The target was the Brevibacillus flagellar export chaperone FliS: MSNLLQQNAYLRNSIDTAQPAQLLIMLYDGAIKFAKLTIEAIKENKIVEAHNYNLRVQNIIEELMSTLNHDYEISKQLHSLYEFYLHLLITANMTKDIAPIQEFLAQFTELRNSWLQASKVARSNG

The starting design was a 71-residue minibinder: MSRRSRRRRRRRRWRRIARLIFKLVKIQIKIAIVEDLIKANGGKPTEEQIKELKSLLERESKTSEKIQKLQ

Predicted structure:
């Protein structure tokens, strides 16, 4: 029991010290918003708008990467995951295919909800 | 094997690793949630929390092994 708690306290510290939870959720929500707008612009053949919305998403992912504290193992995993998301977004921007954006959006929404749940519990602990 | 074929093979492996890393990060966030709930209960986990944490740690280990084998 106590050994299990010690292992996971380390992982928790890396998450809490990387970025304030409120800012993290706002960045996730912004990326989700612009990813949805990118999909709509592609469907409407508004290529310049699709390009600009996609770049907004990429900039948010790059911001998330820049705020990671690489002293912690979960930050290395997040960095690798965010690199893959940039690949999906760049690929979609080159091809104007919505499928890579849909893949990003599904995963990013799940992560956003997980972070939100974690932040609510952490704040109640004070 | 051609350059194009090798590049497609590396991208498929990269997608597989990324999918596993996504799963791993979700597991790690869930572990942190359970730990915070235990702390909120004065450090005394419920029977349900013990079972959940044990399951999550087992899944974390198996997922990490799969990632390591692909790298």
């Amino acid at each position: 029991m106590s050994n299990l708690l010690q292992q996971n306290a380390y992982l928790r510290n890396s998450i809490d010290t990387a970025q304030p939870a409120q800012l993290l959720i706002m960045l996730y929500d912004g990326a989700i918003k612009f990813a949805k707008l990118t999909i709509e612009a592609i469907k409407e053949n508004k290529i310049v708008e699709a390009h600009n919305y996609n770049l907004r998403v990429q900039n948010i992912i790059e911001e998330l990467m820049s705020t990671l504290n690489h002293d912690y193992e979960i930050s290395k995993q997040l960095h690798s995951l965010y690199e893959f998301y940039l690949h999906l977004l760049i690929t979609a921007n080159m091809t104007k295919d919505i499928a890579p954006i849909q893949e990003f959006l599904a995963q990013f929404t799940e992560l956003r909800n997980s972070w939100l749940q974690a932040s609510k519990v952490a704040r109640s602990n004070g | 094997m051609s350059r194009r074929s090798r590049r497609r093979r590396r991208r498929r492996r990269w997608r597989r690793i990324a999918r596993l890393i996504f799963k791993l990060v979700k597991i790690q966030i869930k572990i942190a949630i359970v730990e915070d709930l235990i702390k909120a209960n004065g450090g005394k986990p419920t029977e349900e929390q013990i079972k959940e944490l044990k399951s999550l740690l087992e899944r974390e280990s198996k997922t990490s092994e799969k990632i390591q084998k692909l790298q």

The site was largely helical, with a nonpolar stretch including FliS Ile74, Leu78, Leu81, Phe84, Leu111, Trp115 and Val121, bordered by acidic Glu103 and Glu110. The binder's first helix lay along it and carried every mutated position unless otherwise stated. All structures and binding effects are a prediction model's presumably reasonable estimates, not measurements.

In round 1, Phe22→Ser/Glu35→Thr/Lys39→Tyr/Ala40→Asn weakened predicted binding. Binder Phe22 had rested against target Leu81, Gln107, Glu110 and Leu111, whereas serine reached only Leu81. Thr35 and Asn40 lost hydrogen bonds involving the backbone, so the vacated pocket was only one plausible cause.

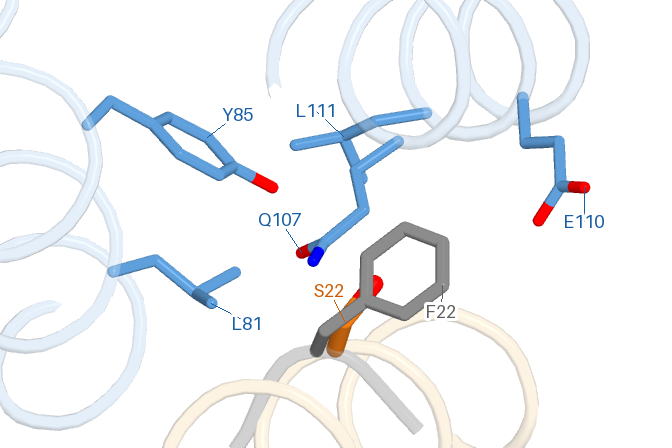
Phe22→Ser near target Leu81 and Leu111, with the old side chain gray, the new one orange and target residues blue. Throughout, dashed lines are the polar contacts of just the one model drawn; only those that persist from model to model count as bonds in the text.

Round 2 tried Arg15→Asn/Glu35→Asp/Leu37→Phe, and predicted binding was much weaker. Asn15 gave up the salt bridge to target Glu103, the shorter Asp35 no longer reached target Asn8, and Phe37 merely kept leucine's contact with target Val121. The lost polar interactions may have been responsible.

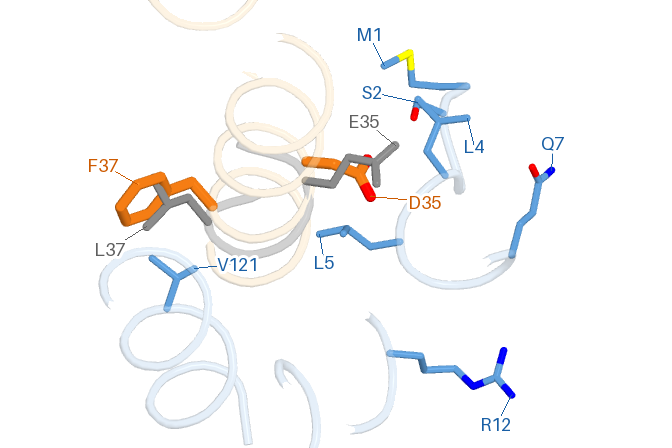
Glu35→Asp/Leu37→Phe with target Met1, Ser2 and Val121.

With Ala18→Leu/Ala32→Asn, the round 3 design was predicted to bind more weakly. Leu18 found no partner beyond target Phe84, while Asn32 only grazed target Leu4 and Leu5, probably poor company for a polar amide.

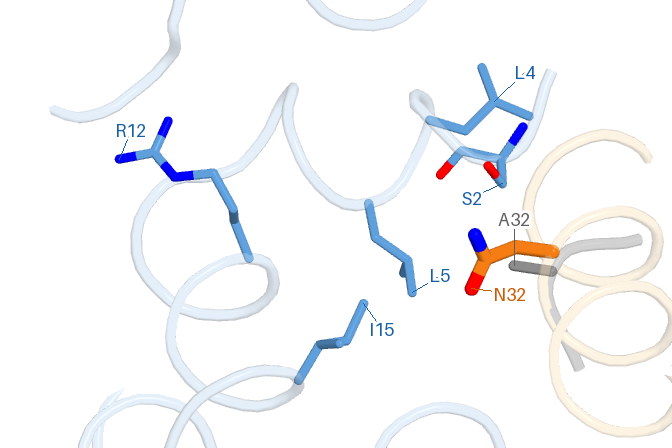
Ala32→Asn with target Leu4 and Leu5.

In round 4, Ala18→Gly/Val25→Ile/Glu35→Gln/Ala40→Gln left predicted binding about unchanged. Gln40 hydrogen-bonded to target Asn125 and the Val121 backbone, and Ile25 kept valine's partners. However, Gly18 nearly lost target Phe84 and Gln35 left target Asn8, so gains and losses may have cancelled.

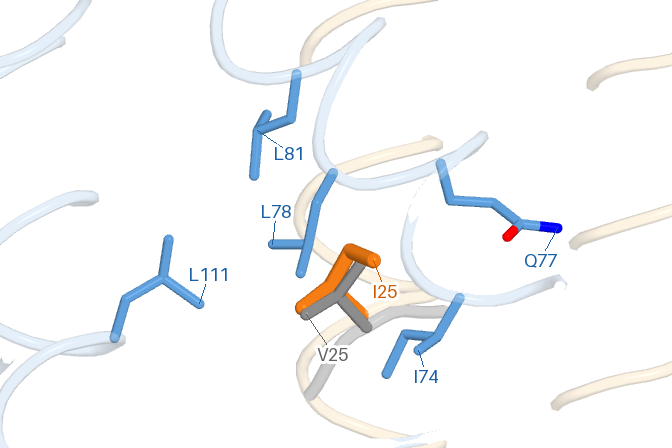
Val25→Ile with target Gln77, Leu78 and Leu81.

Round 5, Phe22→Asp/Ile33→Ser/Asp36→Glu/Lys39→Arg, greatly reduced predicted binding. The binder could not be placed reliably, leaving its new contacts unknown. Replacing Phe22 and Ile33, which had covered target Gln117 and Ala118, with small polar residues probably removed needed hydrophobic surface.

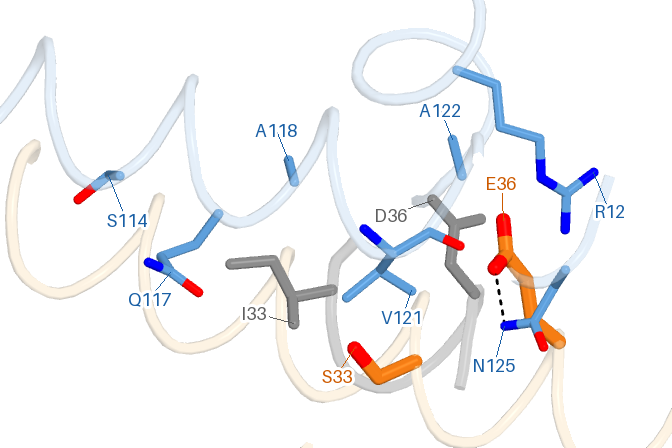
Ile33→Ser/Asp36→Glu with target Arg12, Gln117, Ala118 and Val121.

Asp36→Glu/Lys39→Leu had an essentially neutral predicted effect in round 6. Leu39 removed a positive charge near target Arg12, but Glu36 traded the salt bridge to that arginine for added contact with target Asn125. The starting design remained the running best.

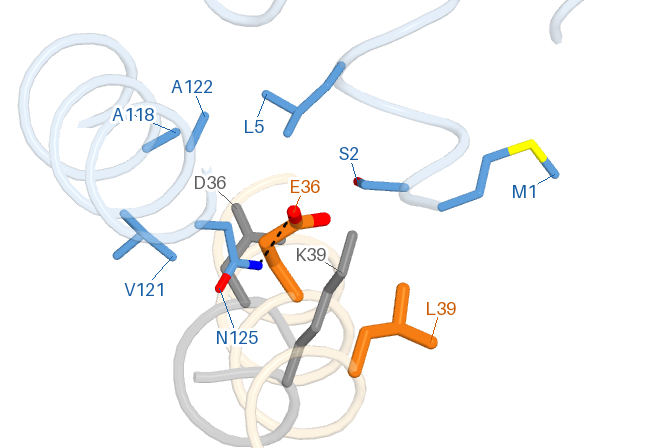
Asp36→Glu/Lys39→Leu with target Val121 and Asn125.

In round 7, Val25→Ile/Glu35→Gln improved predicted binding, and both mutations entered the running best. Ile25 lay against target Leu78 but no longer Gln77, and Gln35 had no stable partner in place of target Asn8. Elsewhere, binder Trp14 gained target Glu83. Extra nonpolar bulk beside Leu78 may have helped, although the contacts offered no clear explanation.

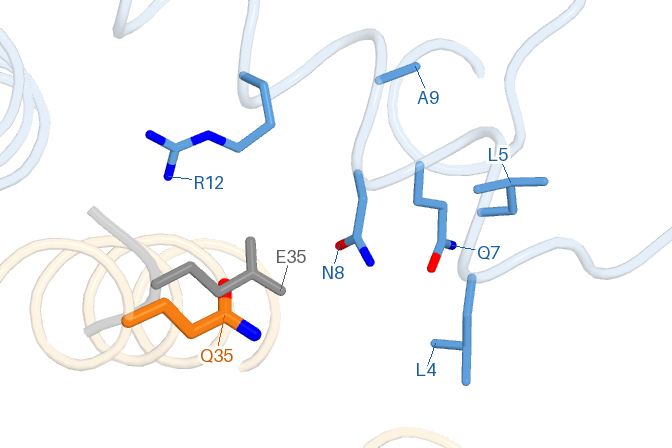
Glu35→Gln with target Leu4, Asn8 and Arg12.

Round 8 introduced Phe22→Trp/Ile29→Pro, with a strongly negative predicted effect. No dependable binding arrangement emerged. Binder Ile29 had rested on target Ser114 and Trp115; proline there probably disrupted the helix, and tryptophan may have been too large for position 22.

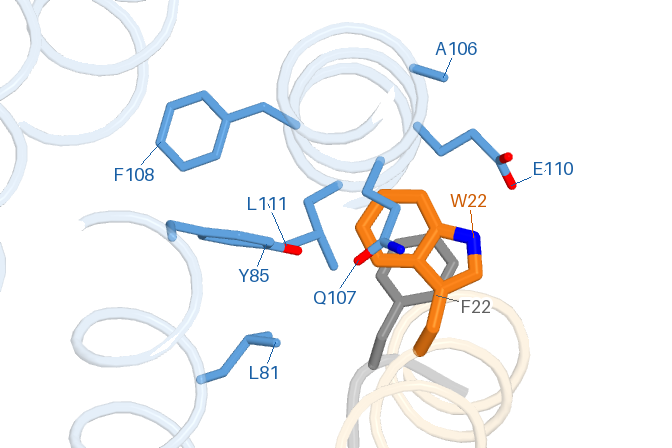
Phe22→Trp, overlaid on the earlier design's pose, with target Leu81, Gln107 and Leu111.

After Phe22→Glu/Asp36→Lys in round 9, predicted binding was far weaker. Glu22 lost target Leu111 and sat near the likewise negative target Glu110, while Lys36 forfeited the salt bridge to target Arg12. The binder shifted, plausibly because both charges were mismatched.

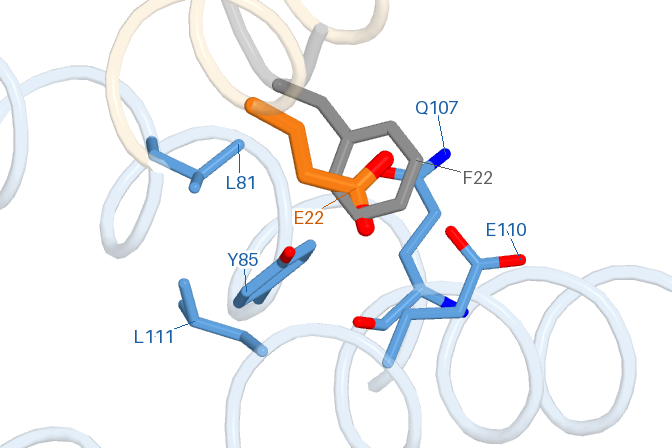
Phe22→Glu with target Leu81, Glu110 and Leu111.

Round 10, Arg15→Lys/Ile33→Tyr, reduced predicted binding. Lys15 stayed on target Phe84 but lost the salt bridge to target Glu103, which binder Arg19 took over. Tyr33 added target Val121 to isoleucine's partners. Either lysine's shorter reach or tyrosine's bulk could have been the cost.

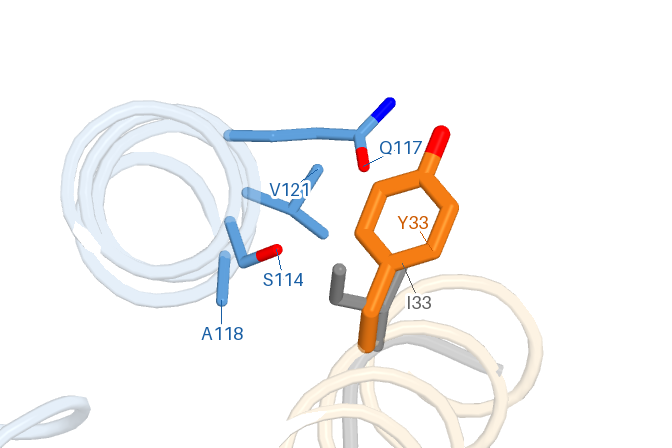
Ile33→Tyr with target Gln117, Ala118 and Val121.

The round 11 design, Arg15→Lys/Leu24→Phe/Ile33→Tyr, was predicted to bind much more weakly than the running best. Leu24 had only brushed target Gln77, whereas Phe24 pressed against target Ile74 and Gln77. As the sole difference from round 10, this ring appeared to deepen the loss despite making more contact.

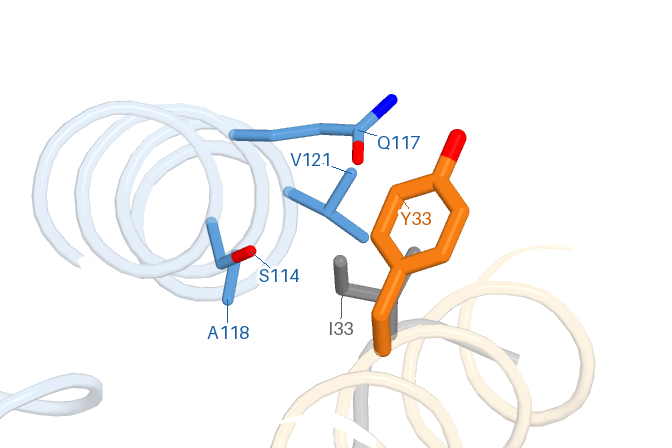
Ile33→Tyr with target Ser114, Gln117, Ala118 and Val121.

In round 12, Ile21→Leu/Ile25→Phe/Ile29→Phe/Glu60→Met, the last in the second helix, sharply reduced predicted binding. The binder's placement became uncertain. The isoleucines had lain along target Gln77, Leu78, Leu81, Ser114 and Trp115, and rigid rings may have overfilled this central region.

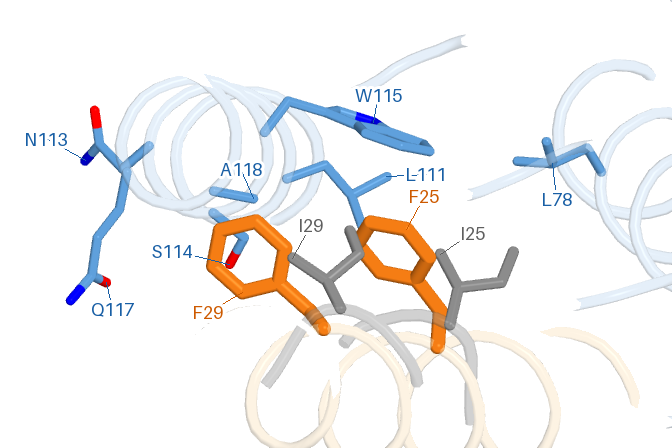
Ile25→Phe/Ile29→Phe, overlaid on the earlier design's pose, with target Leu78, Ser114 and Trp115.

For Ala18→Phe/Arg19→His/Ile25→Val/Ile29→Val in round 13, the predicted effect was strongly negative. Phe18 added target Ser80, but binder Arg15 lost target Phe84, suggesting crowding. His19 gave up a marginal contact with target Gln107. Both valines kept or extended their contacts, leaving the size of the loss unexplained.

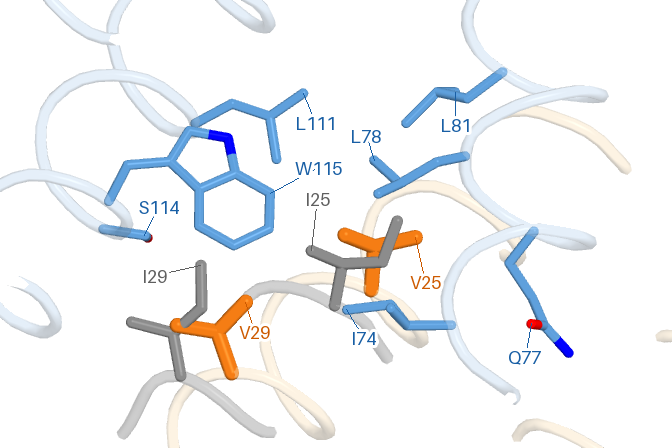
Ile25→Val/Ile29→Val with target Leu78, Leu81 and Trp115.

Round 14 combined Arg15→His/Phe22→Asp/Lys26→Ala, and predicted binding was much weaker. No reliable complex was obtained. The mutations removed the salt-bridge partners of target Glu103 and Glu110 and replaced the ring beside Glu110 with an acid, probably spoiling both packing and charge pairing.

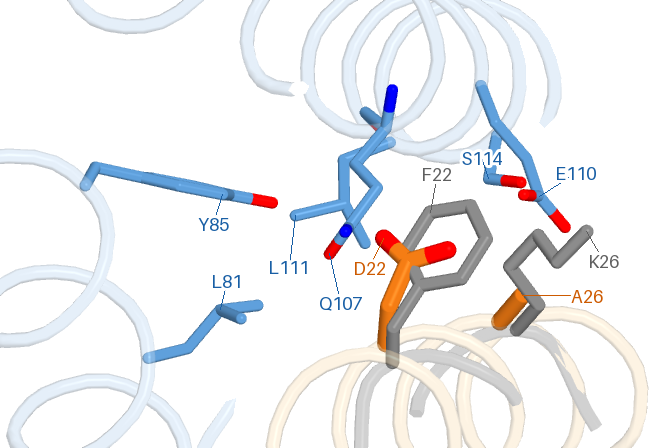
Phe22→Asp/Lys26→Ala with target Leu81, Glu110 and Leu111.

In round 15, Ala40→Gln/Leu57→Phe/Ser64→Lys strengthened predicted binding and gave a new running best. Where alanine had scarcely reached target Asn125, Gln40 lay against Ser124 and Asn125 and hydrogen-bonded to the Val121 backbone. From previously unengaged second-helix positions, Phe57 met target Leu4 and Lys64 approached target Glu73 and Gln77. Any of these could have contributed.

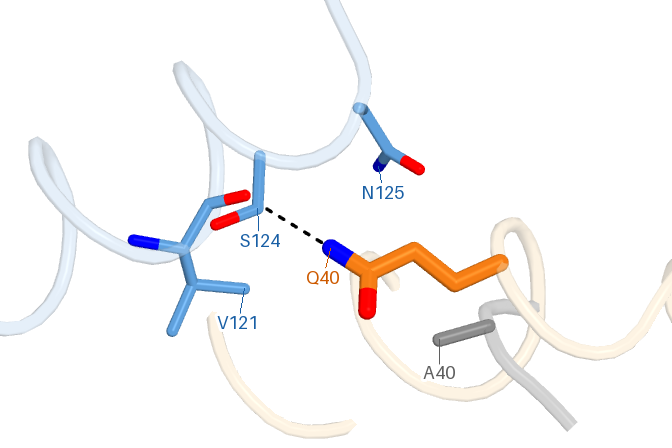
Ala40→Gln with target Val121, Ser124 and Asn125.

Phe22→Lys/Ile33→Trp greatly weakened predicted binding in round 16. Lys22 kept the ring's neighbours and formed a salt bridge with target Glu110, but burying a charge beside leucines was probably costly. Trp33 exchanged target Gln117 for Val121, and binder Asp36 lost its salt bridge to target Arg12.

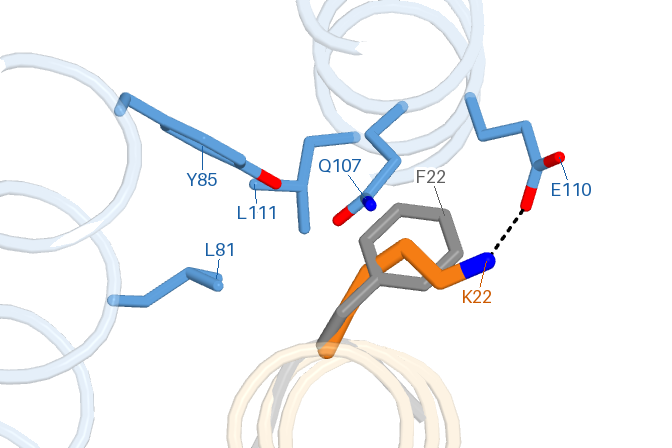
Phe22→Lys with target Leu81, Glu110 and Leu111.

With Arg11→Glu/Gln28→Met/Pro45→Ala/Lys62→Glu, the round 17 design was predicted to bind more tightly and became the running best. Glu11 hydrogen-bonded to target His87, which arginine had simply leaned on. Met28 settled against target Glu73 and Ile74, plausibly suiting the nonpolar Ile74 better than the loosely engaged glutamine. Ala45, in the loop, lost target Met1, and second-helix position 62 remained without a partner.

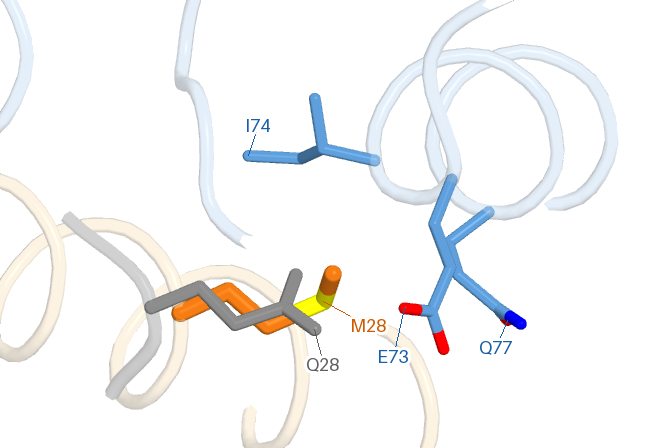
Gln28→Met with target Glu73, Ile74 and Gln77.

The overall best design carried the mutations of rounds 7, 15 and 17 and was predicted to bind far more tightly than the start, with a confidently modelled interface: MSRRSRRRRRERRWRRIARLIFKLIKIMIKIAIVQDLIKQNGGKATEEQIKELKSLFERESETKEKIQKLQ

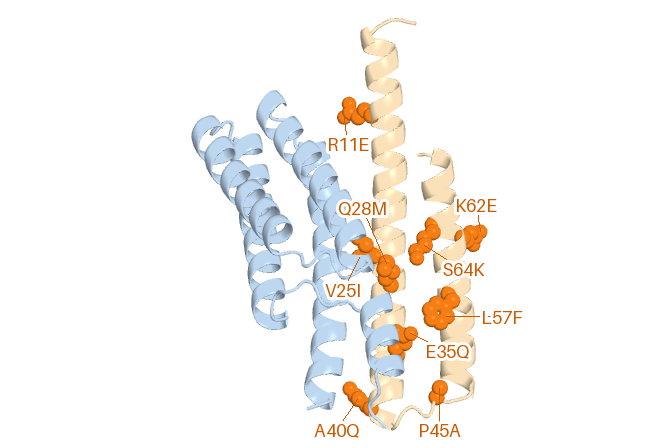
The final complex, with the target pale blue, the binder pale orange and side chains that differ from the start as orange spheres.

Overall, the predictions favored a helix with a closely fitted hydrophobic face: Trp14 and a small Ala18 against target Phe84, Phe22 between target Leu81 and Leu111, and nonaromatic Ile21, Leu24, Ile25, Met28, Ile29, Ile33 and Leu37 along the rest of the site. At the margins they favored complementary polar residues, with binder Arg15, Lys26 and Lys64 paired with target Glu103, Glu110 and Glu73, respectively, Glu11 hydrogen-bonded to target His87, and Gln40 to target Val121 and Ser124.

The predictions disfavored designs with polar or charged residues at binder position 22, proline within the helix, aromatic rings at 18, 24, 25, 29 or 33, or a replacement for Arg15. Because mutations came in groups, these preferences remain inferences, and added contact alone did not ensure stronger predicted binding.